How can a small binder grip a surface where exposed backbone, charged side chains and nonpolar patches lie side by side? Each polar group it buries gives up water and needs a new partner, while each nonpolar patch calls for a matching shape. The target posing this problem is actinorhodin polyketide dimerase from Streptomyces coelicolor, and the binder is a 121-residue nanobody.

Target sequence: MAADQGMLRDAMARVPAGVALVTAHDRGGVPHGFTASSFVSVSMEPPLALVCLARTANSFPVFDSCGEFAVSVLREDHTDLAMRFARKSADKFAGGEFVRTARGATVLDGAVAVVECTVHERYPAGDHIILLGEVQSVHVEEKGVPAVYVDRRFAALCSAAGACPSATGRGVPAHAG

Starting nanobody: QLQLVETGGGLVKPGGSLRLSCVVSGFSISDDAIAWVRQAPGKELEWVSSINPKYGASYYEDSVKGRFTISTDNAKNTLYLQMSSLKPEDTAVYYCARNDFDNIDSGYYHWGQGTQVTVSS

Here is the predicted structure of the unmutated complex.
């Protein structure tokens, strides 16, 4: 472990975030994607949302040129899938969890929400870009517990009173992390 | 095991040229995106250029576009940055850098010791 990690990285790790898969197709129609903790609502009129993507992401060339992308918001039980999409050499779409929408996007079946976008703008942002999308379609599941990423870990989401949605399994010491 | 070693820096006059090299061990440069980043005195780390060798795609920060060229030699597992038309604003320590993850954590986890580029009139 490097002794010299950036203080900004440490501070940002302390910020709890939702977790999403961001997907798009290349020119050959092949799906690509990445895991993001940077999905943010921007505007209601027009309807805009953003994600951030590192310029060193292996999928960057696809997102640098795509006209459309989709965001699948992850459930708490999607930890392995989130890590699969985060790794550089993983076969991201191998598992059969993905479906095509009416607009042709590849999205996660069973996500807590799916947001399909056309690319509105791309903004250079240092070693990342900000990918700003105009929202074209939204699907929301009423049930399901969103994943949370904090302290470089996936965490269980509990109610404000401390009760966990899956208190029989997830809030118990068997899962530390 | 994973190492990145930068060479090729030096002192050059404005308008001059340098070629930086980064020899990589511990992974294959032909498969993963890799970047040049720089840090000028008293400034934050700045992305300069990246290459995705699998797609043959290269990207540049606006201020270096047209002056710098990123490339690889896959047989030598080496990344290059050809710099021309150098300006005093290009003075910095240059690093080659790689993330372990594809976008979930910010920042670079692996970089070399850096190589100093100084452009002075």
């Amino acid at each position: 472990m490097a002794a010299d990690q950036g203080m900004l990285r440490d501070a940002m790790a302390r910020v709890p975030a939702g977790v999403a898969l961001v997907t798009a197709h290349d020119r050959g129609g092949v799906p690509h994607g990445f895991t993001a903790s940077s999905f943010v609502s921007v505007s209601m009129e027009p309807p805009l949302a953003l994600v951030c993507l590192a310029r060193t992401a292996n999928s960057f060339p696809v997102f640098d040129s795509c006209g459309e992308f989709a965001v699948s918001v992850l459930r708490e039980d999607h930890t392995d899938l989130a890590m699969r999409f985060a790794r550089k050499s993983a076969d991201k779409f191998a598992g059969g969890e993905f479906v095509r929408t009416a607009r042709g996007a590849t999205v996660l079946d069973g996500a807590v929400a799916v947001v399909e976008c056309t690319v509105h703008e791309r903004y250079p942002a240092g070693d990342h870009i900000i990918l700003l999308g105009e929202v074209q379609s939204v699907h929301v599941e009423e049930k399901g517990v969103p994943a949370v990423y904090v302290d470089r870990r996936f965490a269980a989401l509990c109610s404000a009173a401390g009760a966990c949605p899956s208190a029989t399994g997830r809030g118990v010491p068997a899962h530390a992390g | 095991q994973l190492q990145l070693v930068e060479t090729g820096g030096g002192l050059v006059k404005p308008g001059g040229s340098l070629r930086l090299s980064c020899v990589v061990s511990g992974f294959s440069i032909s498969d993963d995106a890799i970047a040049w980043v720089r840090q000028a005195p008293g400034k934050e780390l700045e992305w300069v250029s990246s290459i995705n060798p699998k797609y043959g795609a290269s990207y540049y920060e606006d201020s270096v576009k047209g002056r710098f060229t990123i490339s690889t030699d896959n047989a030598k597992n080496t990344l290059y940055l050809q710099m021309s038309s150098l300006k005093p604003e290009d003075t910095a320590v240059y690093y080659c850098a790689r993330n372990d993850f594809d976008n979930i954590d910010s920042g670079y986890y692996h970089w070399g010791q850096g190589t100093q580029v100084t452009v002075s009139s």

All structures and binding changes here are computed, with nothing measured. Residues are numbered sequentially along each chain, without an antibody numbering scheme. Each variant is made from and compared with the template, the best design so far.

Is binding lost with N103F? Yes, predicted binding declines. In the binder's CDR3 loop, N103 rests against target F34 and L53 and hydrogen-bonds to the backbone of C52 and A54. Phenylalanine is larger and cannot make those bonds, which probably explains the loss, although the variant's placement is uncertain.

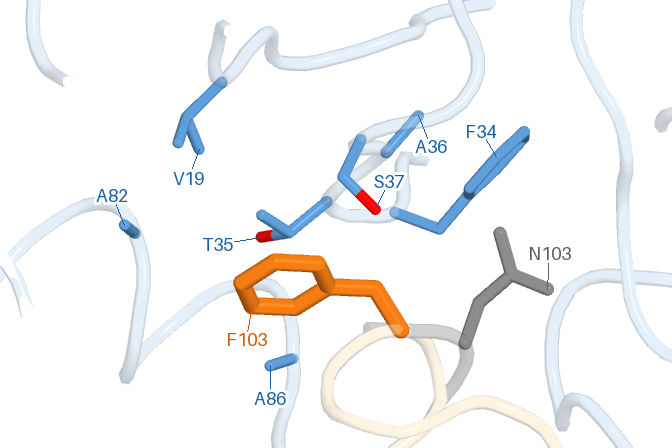
N103F is shown with the old side chain gray, the new one orange and target residues, including F34, T35 and A86, blue. Each close-up shows one of several predicted models, with close polar atoms joined by dashes; the text follows the consensus of the predictions, so the two can differ.

Does the nanobody bind better with D102T? No, it is predicted to bind worse. D102 in CDR3 forms salt bridges with target K88 and K92 and a hydrogen bond to the backbone of N58. No reliable pose emerges for the variant, but neutral threonine would forfeit the charge pairing.

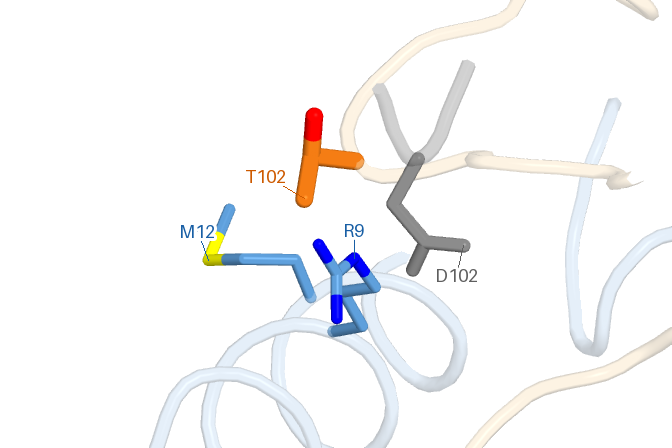
D102T appears near target R9 and M12, with the old binder overlaid on the new pose.

Is Y108N a neutral change? Yes, modelled binding is about the same. The CDR3 tyrosine touches target T56 and D127 and bonds through its backbone to R9, whereas asparagine finds no lasting partner. New contacts, from binder E44 to target A2 and binder N99 to target K88, may compensate. The template keeps Y108.

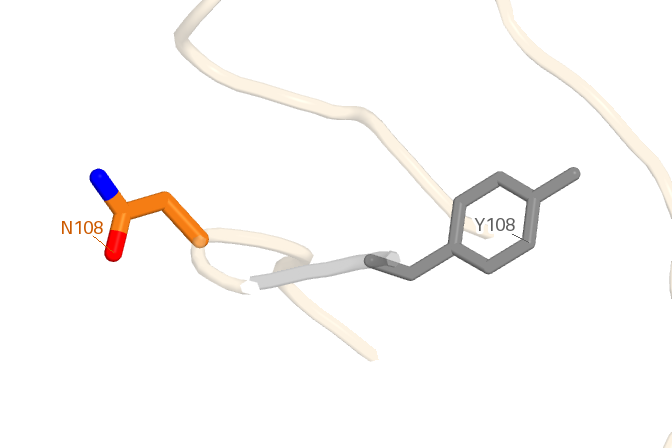
Y108N is shown with the binders overlaid and no target residue near enough to draw.

How would Y59H change engagement with the target? It is predicted to weaken it. Y59 in CDR2 lies against F60, P61 and D64 on a target helix. The smaller, more polar histidine may cover this patch less well, though its contacts cannot be assigned with confidence.

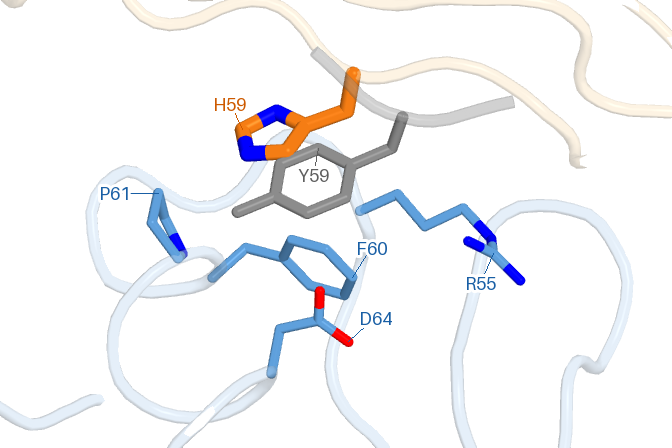
Y59H is shown with target R55, F60, P61 and D64.

Would N99Q be a step backward? Yes, computed binding worsens. N99 in CDR3 hydrogen-bonds to target T56. Glutamine carries the same amide one carbon farther out, so it may fit the space poorly, but there is no dependable pose to confirm this.

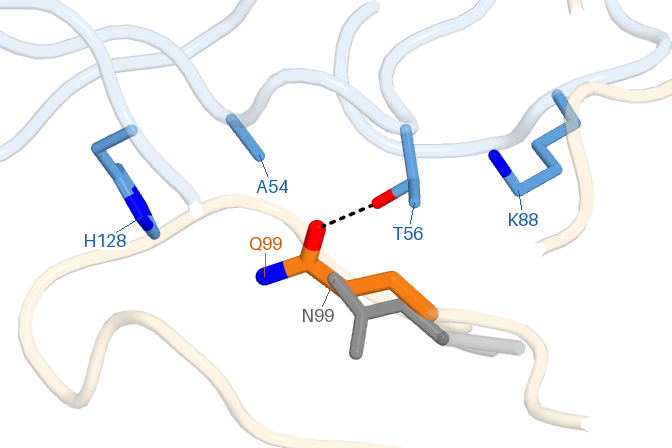
N99Q appears among target A54, T56, K88 and H128.

Does A35Y/N52M/D102M hurt binding? Yes, binding is expected to suffer. In the template, A35 of CDR1 grazes target T56, N52 of CDR2 bonds to the backbone of target N58, and D102 pairs with the target lysines. The methionines remove polar groups and the tyrosine adds bulk. Any of these could contribute, and the resulting pose is uncertain.

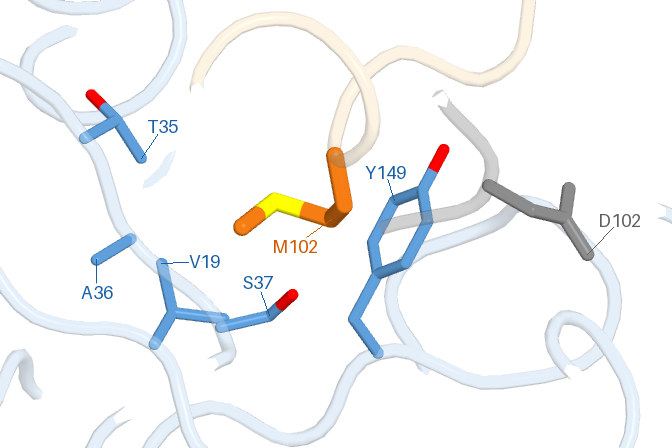
D102M is overlaid in the new pose near target V19, T35, A36 and Y149.

Is binding lost with Y59E? Yes, it declines in the prediction. Glutamate replaces the ring covering target F60 and P61 and could bring a negative charge near D64. The variant cannot be placed reliably, but together with Y59H it suggests that this helix prefers a broad aromatic face.

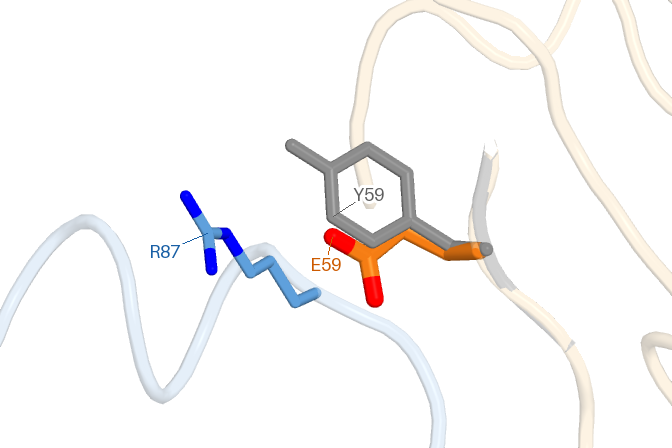
Y59E is overlaid in the new pose beside target R87.

Does the nanobody bind better with Y55F/D102E/I104L? Yes, predicted binding is far better, and this variant becomes the template. In CDR2, F55 gives up the tyrosine's hydrogen bond to target H32, still touches H32 and P61, and adds V62. In CDR3, L104 meets the same target residues as isoleucine: T35, A86 and Y149.

Binder E102 keeps the hydrogen bonds to target N58 and A86 and the salt bridge to K92, loses the bridge to K88, and gains bonds to the backbone and side chain of S59. Its longer reach plausibly suits the start of this helix, where backbone NH groups can welcome a carboxylate. Because the mutations arrive together, none can be given the credit alone.

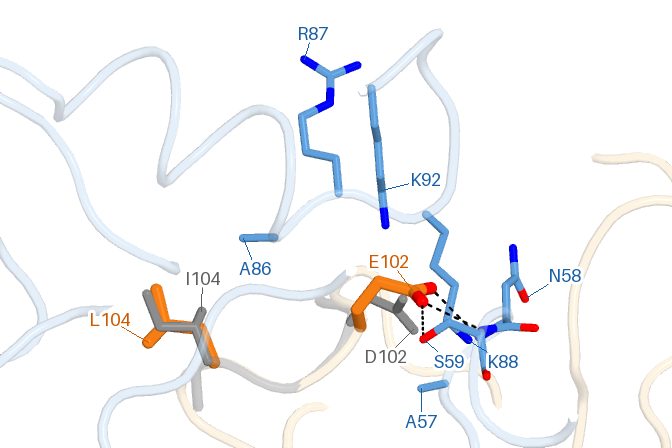
D102E and I104L are shown with target N58, S59, A86, K88 and K92.

Is D100E neutral for binding? Yes, the prediction hardly moves, and the template stays. D100 in CDR3 only brushes target R87 and K88, while the longer glutamate forms a salt bridge with R87. The cost of shedding water may cancel that gain, as may lost contacts such as that of binder F101 with target M83.

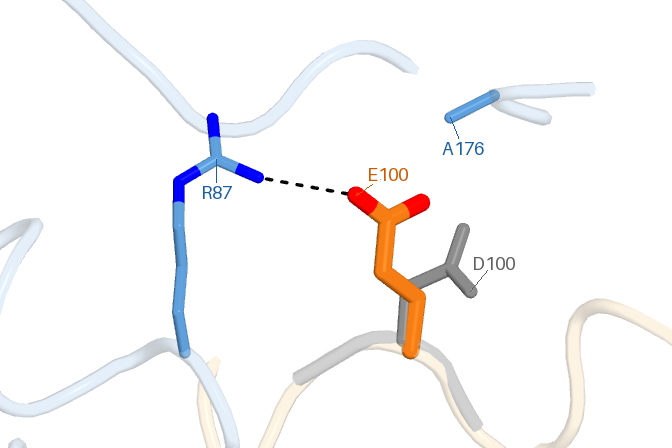
D100E is shown with target R87 and A176.

How would F101Y/E102Y/Y108I change engagement? It weakens modelled engagement, and the nanobody adopts a different pose. Binder Y102 abandons the glutamate's network around target N58, S59 and K92 to lie against R9 and M12. Y101 retains target M83 and bonds through its backbone to Y149, while I108 meets target K88 in place of a glancing contact with R152. Losing the carboxylate is a plausible cause, though it is not isolated here.

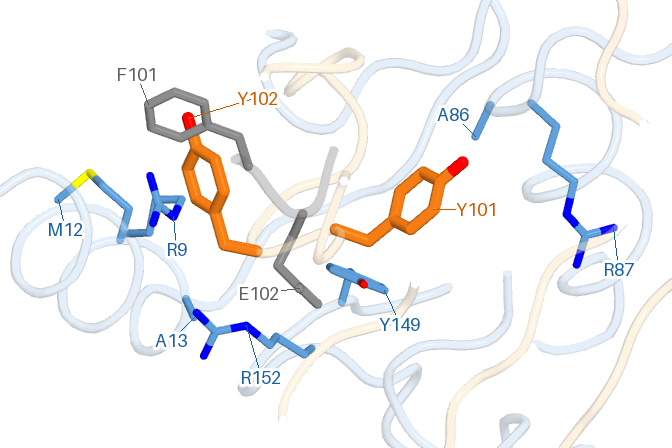
E102Y and F101Y are overlaid in the new pose near target R9, M12, A86 and Y149.

Would N99Q/E102S/Y109T be a step backward? Yes, predicted binding is far worse, with no trustworthy pose. In the template's CDR3, the N99 backbone bonds to target K88, and Y109 skims T56 and D127. Serine has neither the reach nor the charge of E102, and N99Q was unfavorable alone earlier, so the damage may be shared.

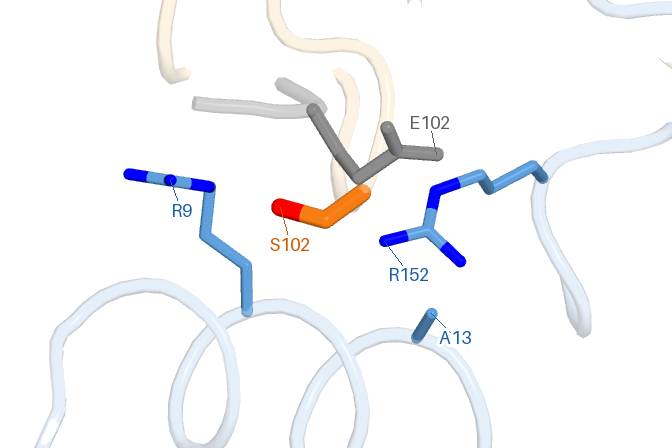
E102S is overlaid in the new pose near target R9, A13 and R152.

Does N52H hurt binding? No, it is predicted to help, and it joins the template. Binder N52 bonds to the backbone of target A57 and N58 and touches P61. Histidine bonds to the backbone of R55 and A57 and rests against T56, F60 and P61. Its ring seems to add packing while preserving hydrogen bonding, a combination that the methionine tried earlier cannot offer.

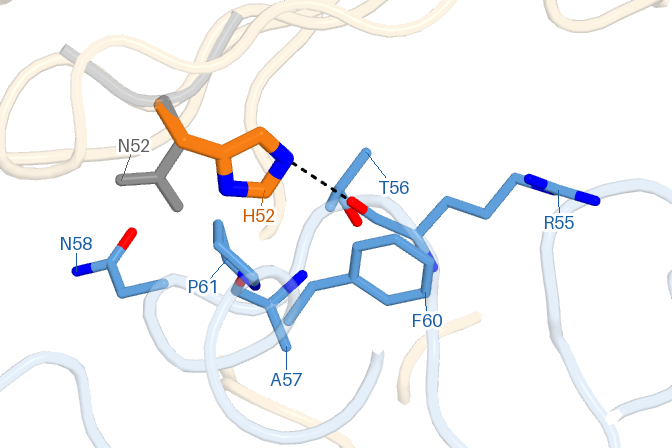
N52H appears with target R55, T56, A57, N58, F60 and P61.

Is binding lost with K54I/Y59R/N103W? Yes, computed binding falls sharply. K54 in CDR2 scarcely reaches target A90, but Y59 covers the target helix and N103 bonds to the backbone of target C52 and A54. Replacing either of the last two was already unfavorable, making them the likelier culprits, although the variant has no reliable placement.

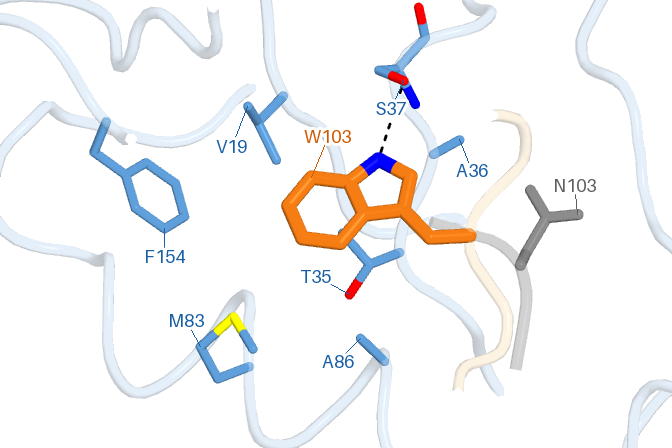
N103W is shown with target V19, T35, M83, A86 and F154.

Does the nanobody bind better with D100E now that H52 is present? No, predicted binding is about the same, so D100 stays. Glutamate trades a faint contact with target K88 for a salt bridge to R87, and binder F101 again loses target M83. An added salt bridge need not improve the interface as a whole.

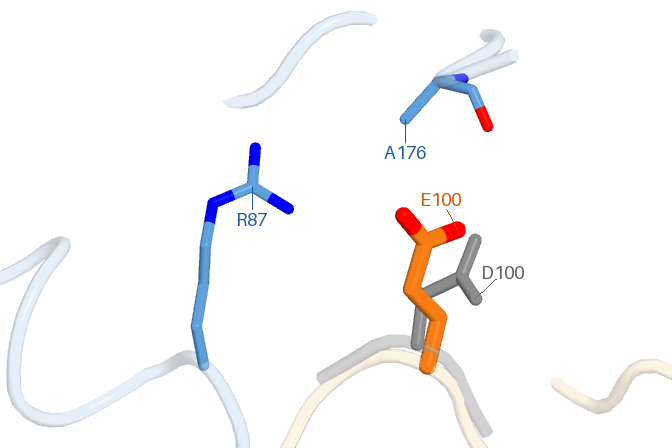
D100E appears beside target R87 and A176.

Is F101S a neutral change? Not quite: it is slightly beneficial in the prediction and enters the template. The CDR3 phenylalanine lies against target M83, A86 and R87, whereas serine only grazes A86 and K88. Meanwhile, binder N103 gains a hydrogen bond to the backbone of target T35. The smaller residue may let the loop settle more comfortably.

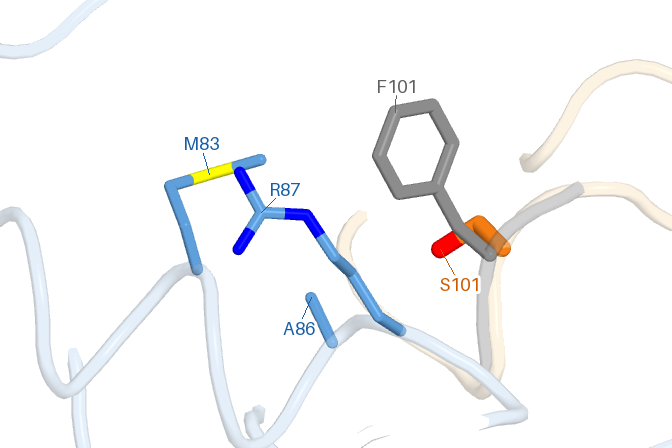
F101S is shown with target M83, A86 and R87.

How would E102R change engagement? It is expected to weaken it greatly. In this template, E102 bonds to the backbone of target N58, S59 and A86 and pairs with K88. Arginine holds no stable contact, and neighboring binder N103 loses target F34 and T35. A long, positive side chain appears ill suited to a site offering backbone NH groups and lysines.

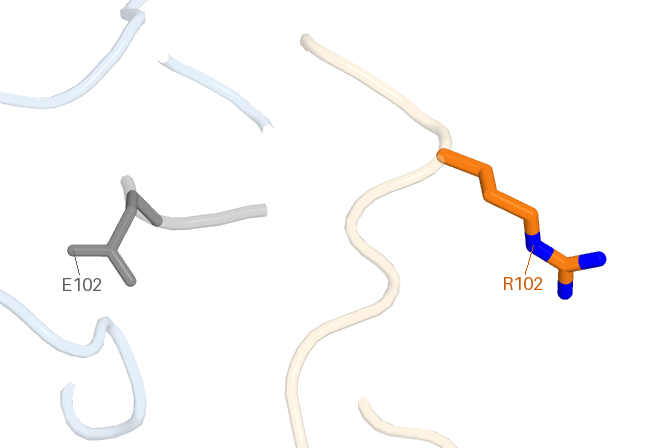
E102R is shown with the binders overlaid and no target residue within drawing range.

Would P53V/S101D/N103D be a step backward? Yes, a small one in predicted binding. Binder position 53 in CDR2 has no lasting contact either way, and position 101 stays marginal. D103 keeps target L53 and gains a hydrogen bond to H128, but loses F34 and the backbone bonds to T35, C52 and A54. Aspartate lacks the amide's hydrogen-bond donor, which may explain the decline, though the other mutations could contribute.

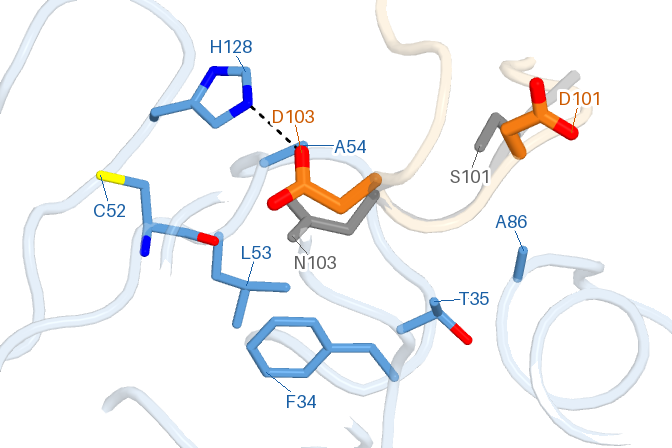
N103D and S101D appear with target F34, T35, C52, L53, A54, A86 and H128.

The best design carries N52H/Y55F/F101S/D102E/I104L. It is predicted to bind far better than the starting nanobody, and its interface is modelled with confidence.

Final sequence: QLQLVETGGGLVKPGGSLRLSCVVSGFSISDDAIAWVRQAPGKELEWVSSIHPKFGASYYEDSVKGRFTISTDNAKNTLYLQMSSLKPEDTAVYYCARNDSENLDSGYYHWGQGTQVTVSS

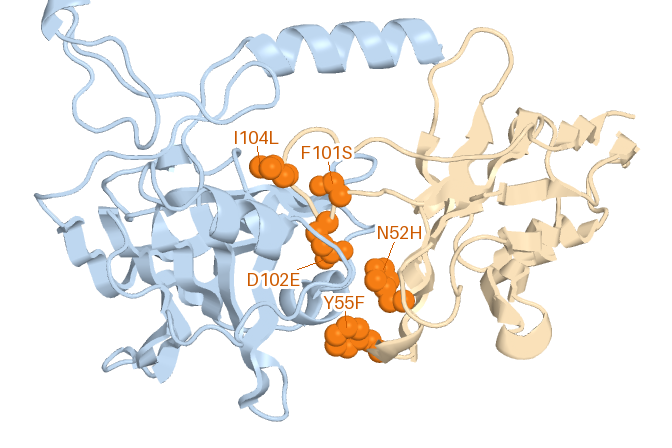
The final complex shows the target in pale blue and the binder in pale orange, with side chains that differ from the start as orange spheres.

For this target, the predictions favor an interface carried by CDR3 and CDR2. Binder position 102 calls for a carboxylate facing target N58, S59 and the nearby lysines, with glutamate in the best combination. Position 103 favors a small amide that can bond to the target backbone at T35, C52 and A54. An aliphatic side chain at 104 covers target T35, A86 and Y149, though leucine is never tested alone, and serine is slightly preferred to phenylalanine at 101.

Around target P61, the predictions favor rings in CDR2: histidine at 52 for both packing and backbone hydrogen bonds, tyrosine at 59, and, with less direct support, phenylalanine at 55. They argue against removing or reversing the charge at 102, putting bulky aromatics at 103, replacing Y59 with histidine or a charged residue, and lengthening N99. A salt bridge from binder position 100 to target R87 brings no clear predicted gain.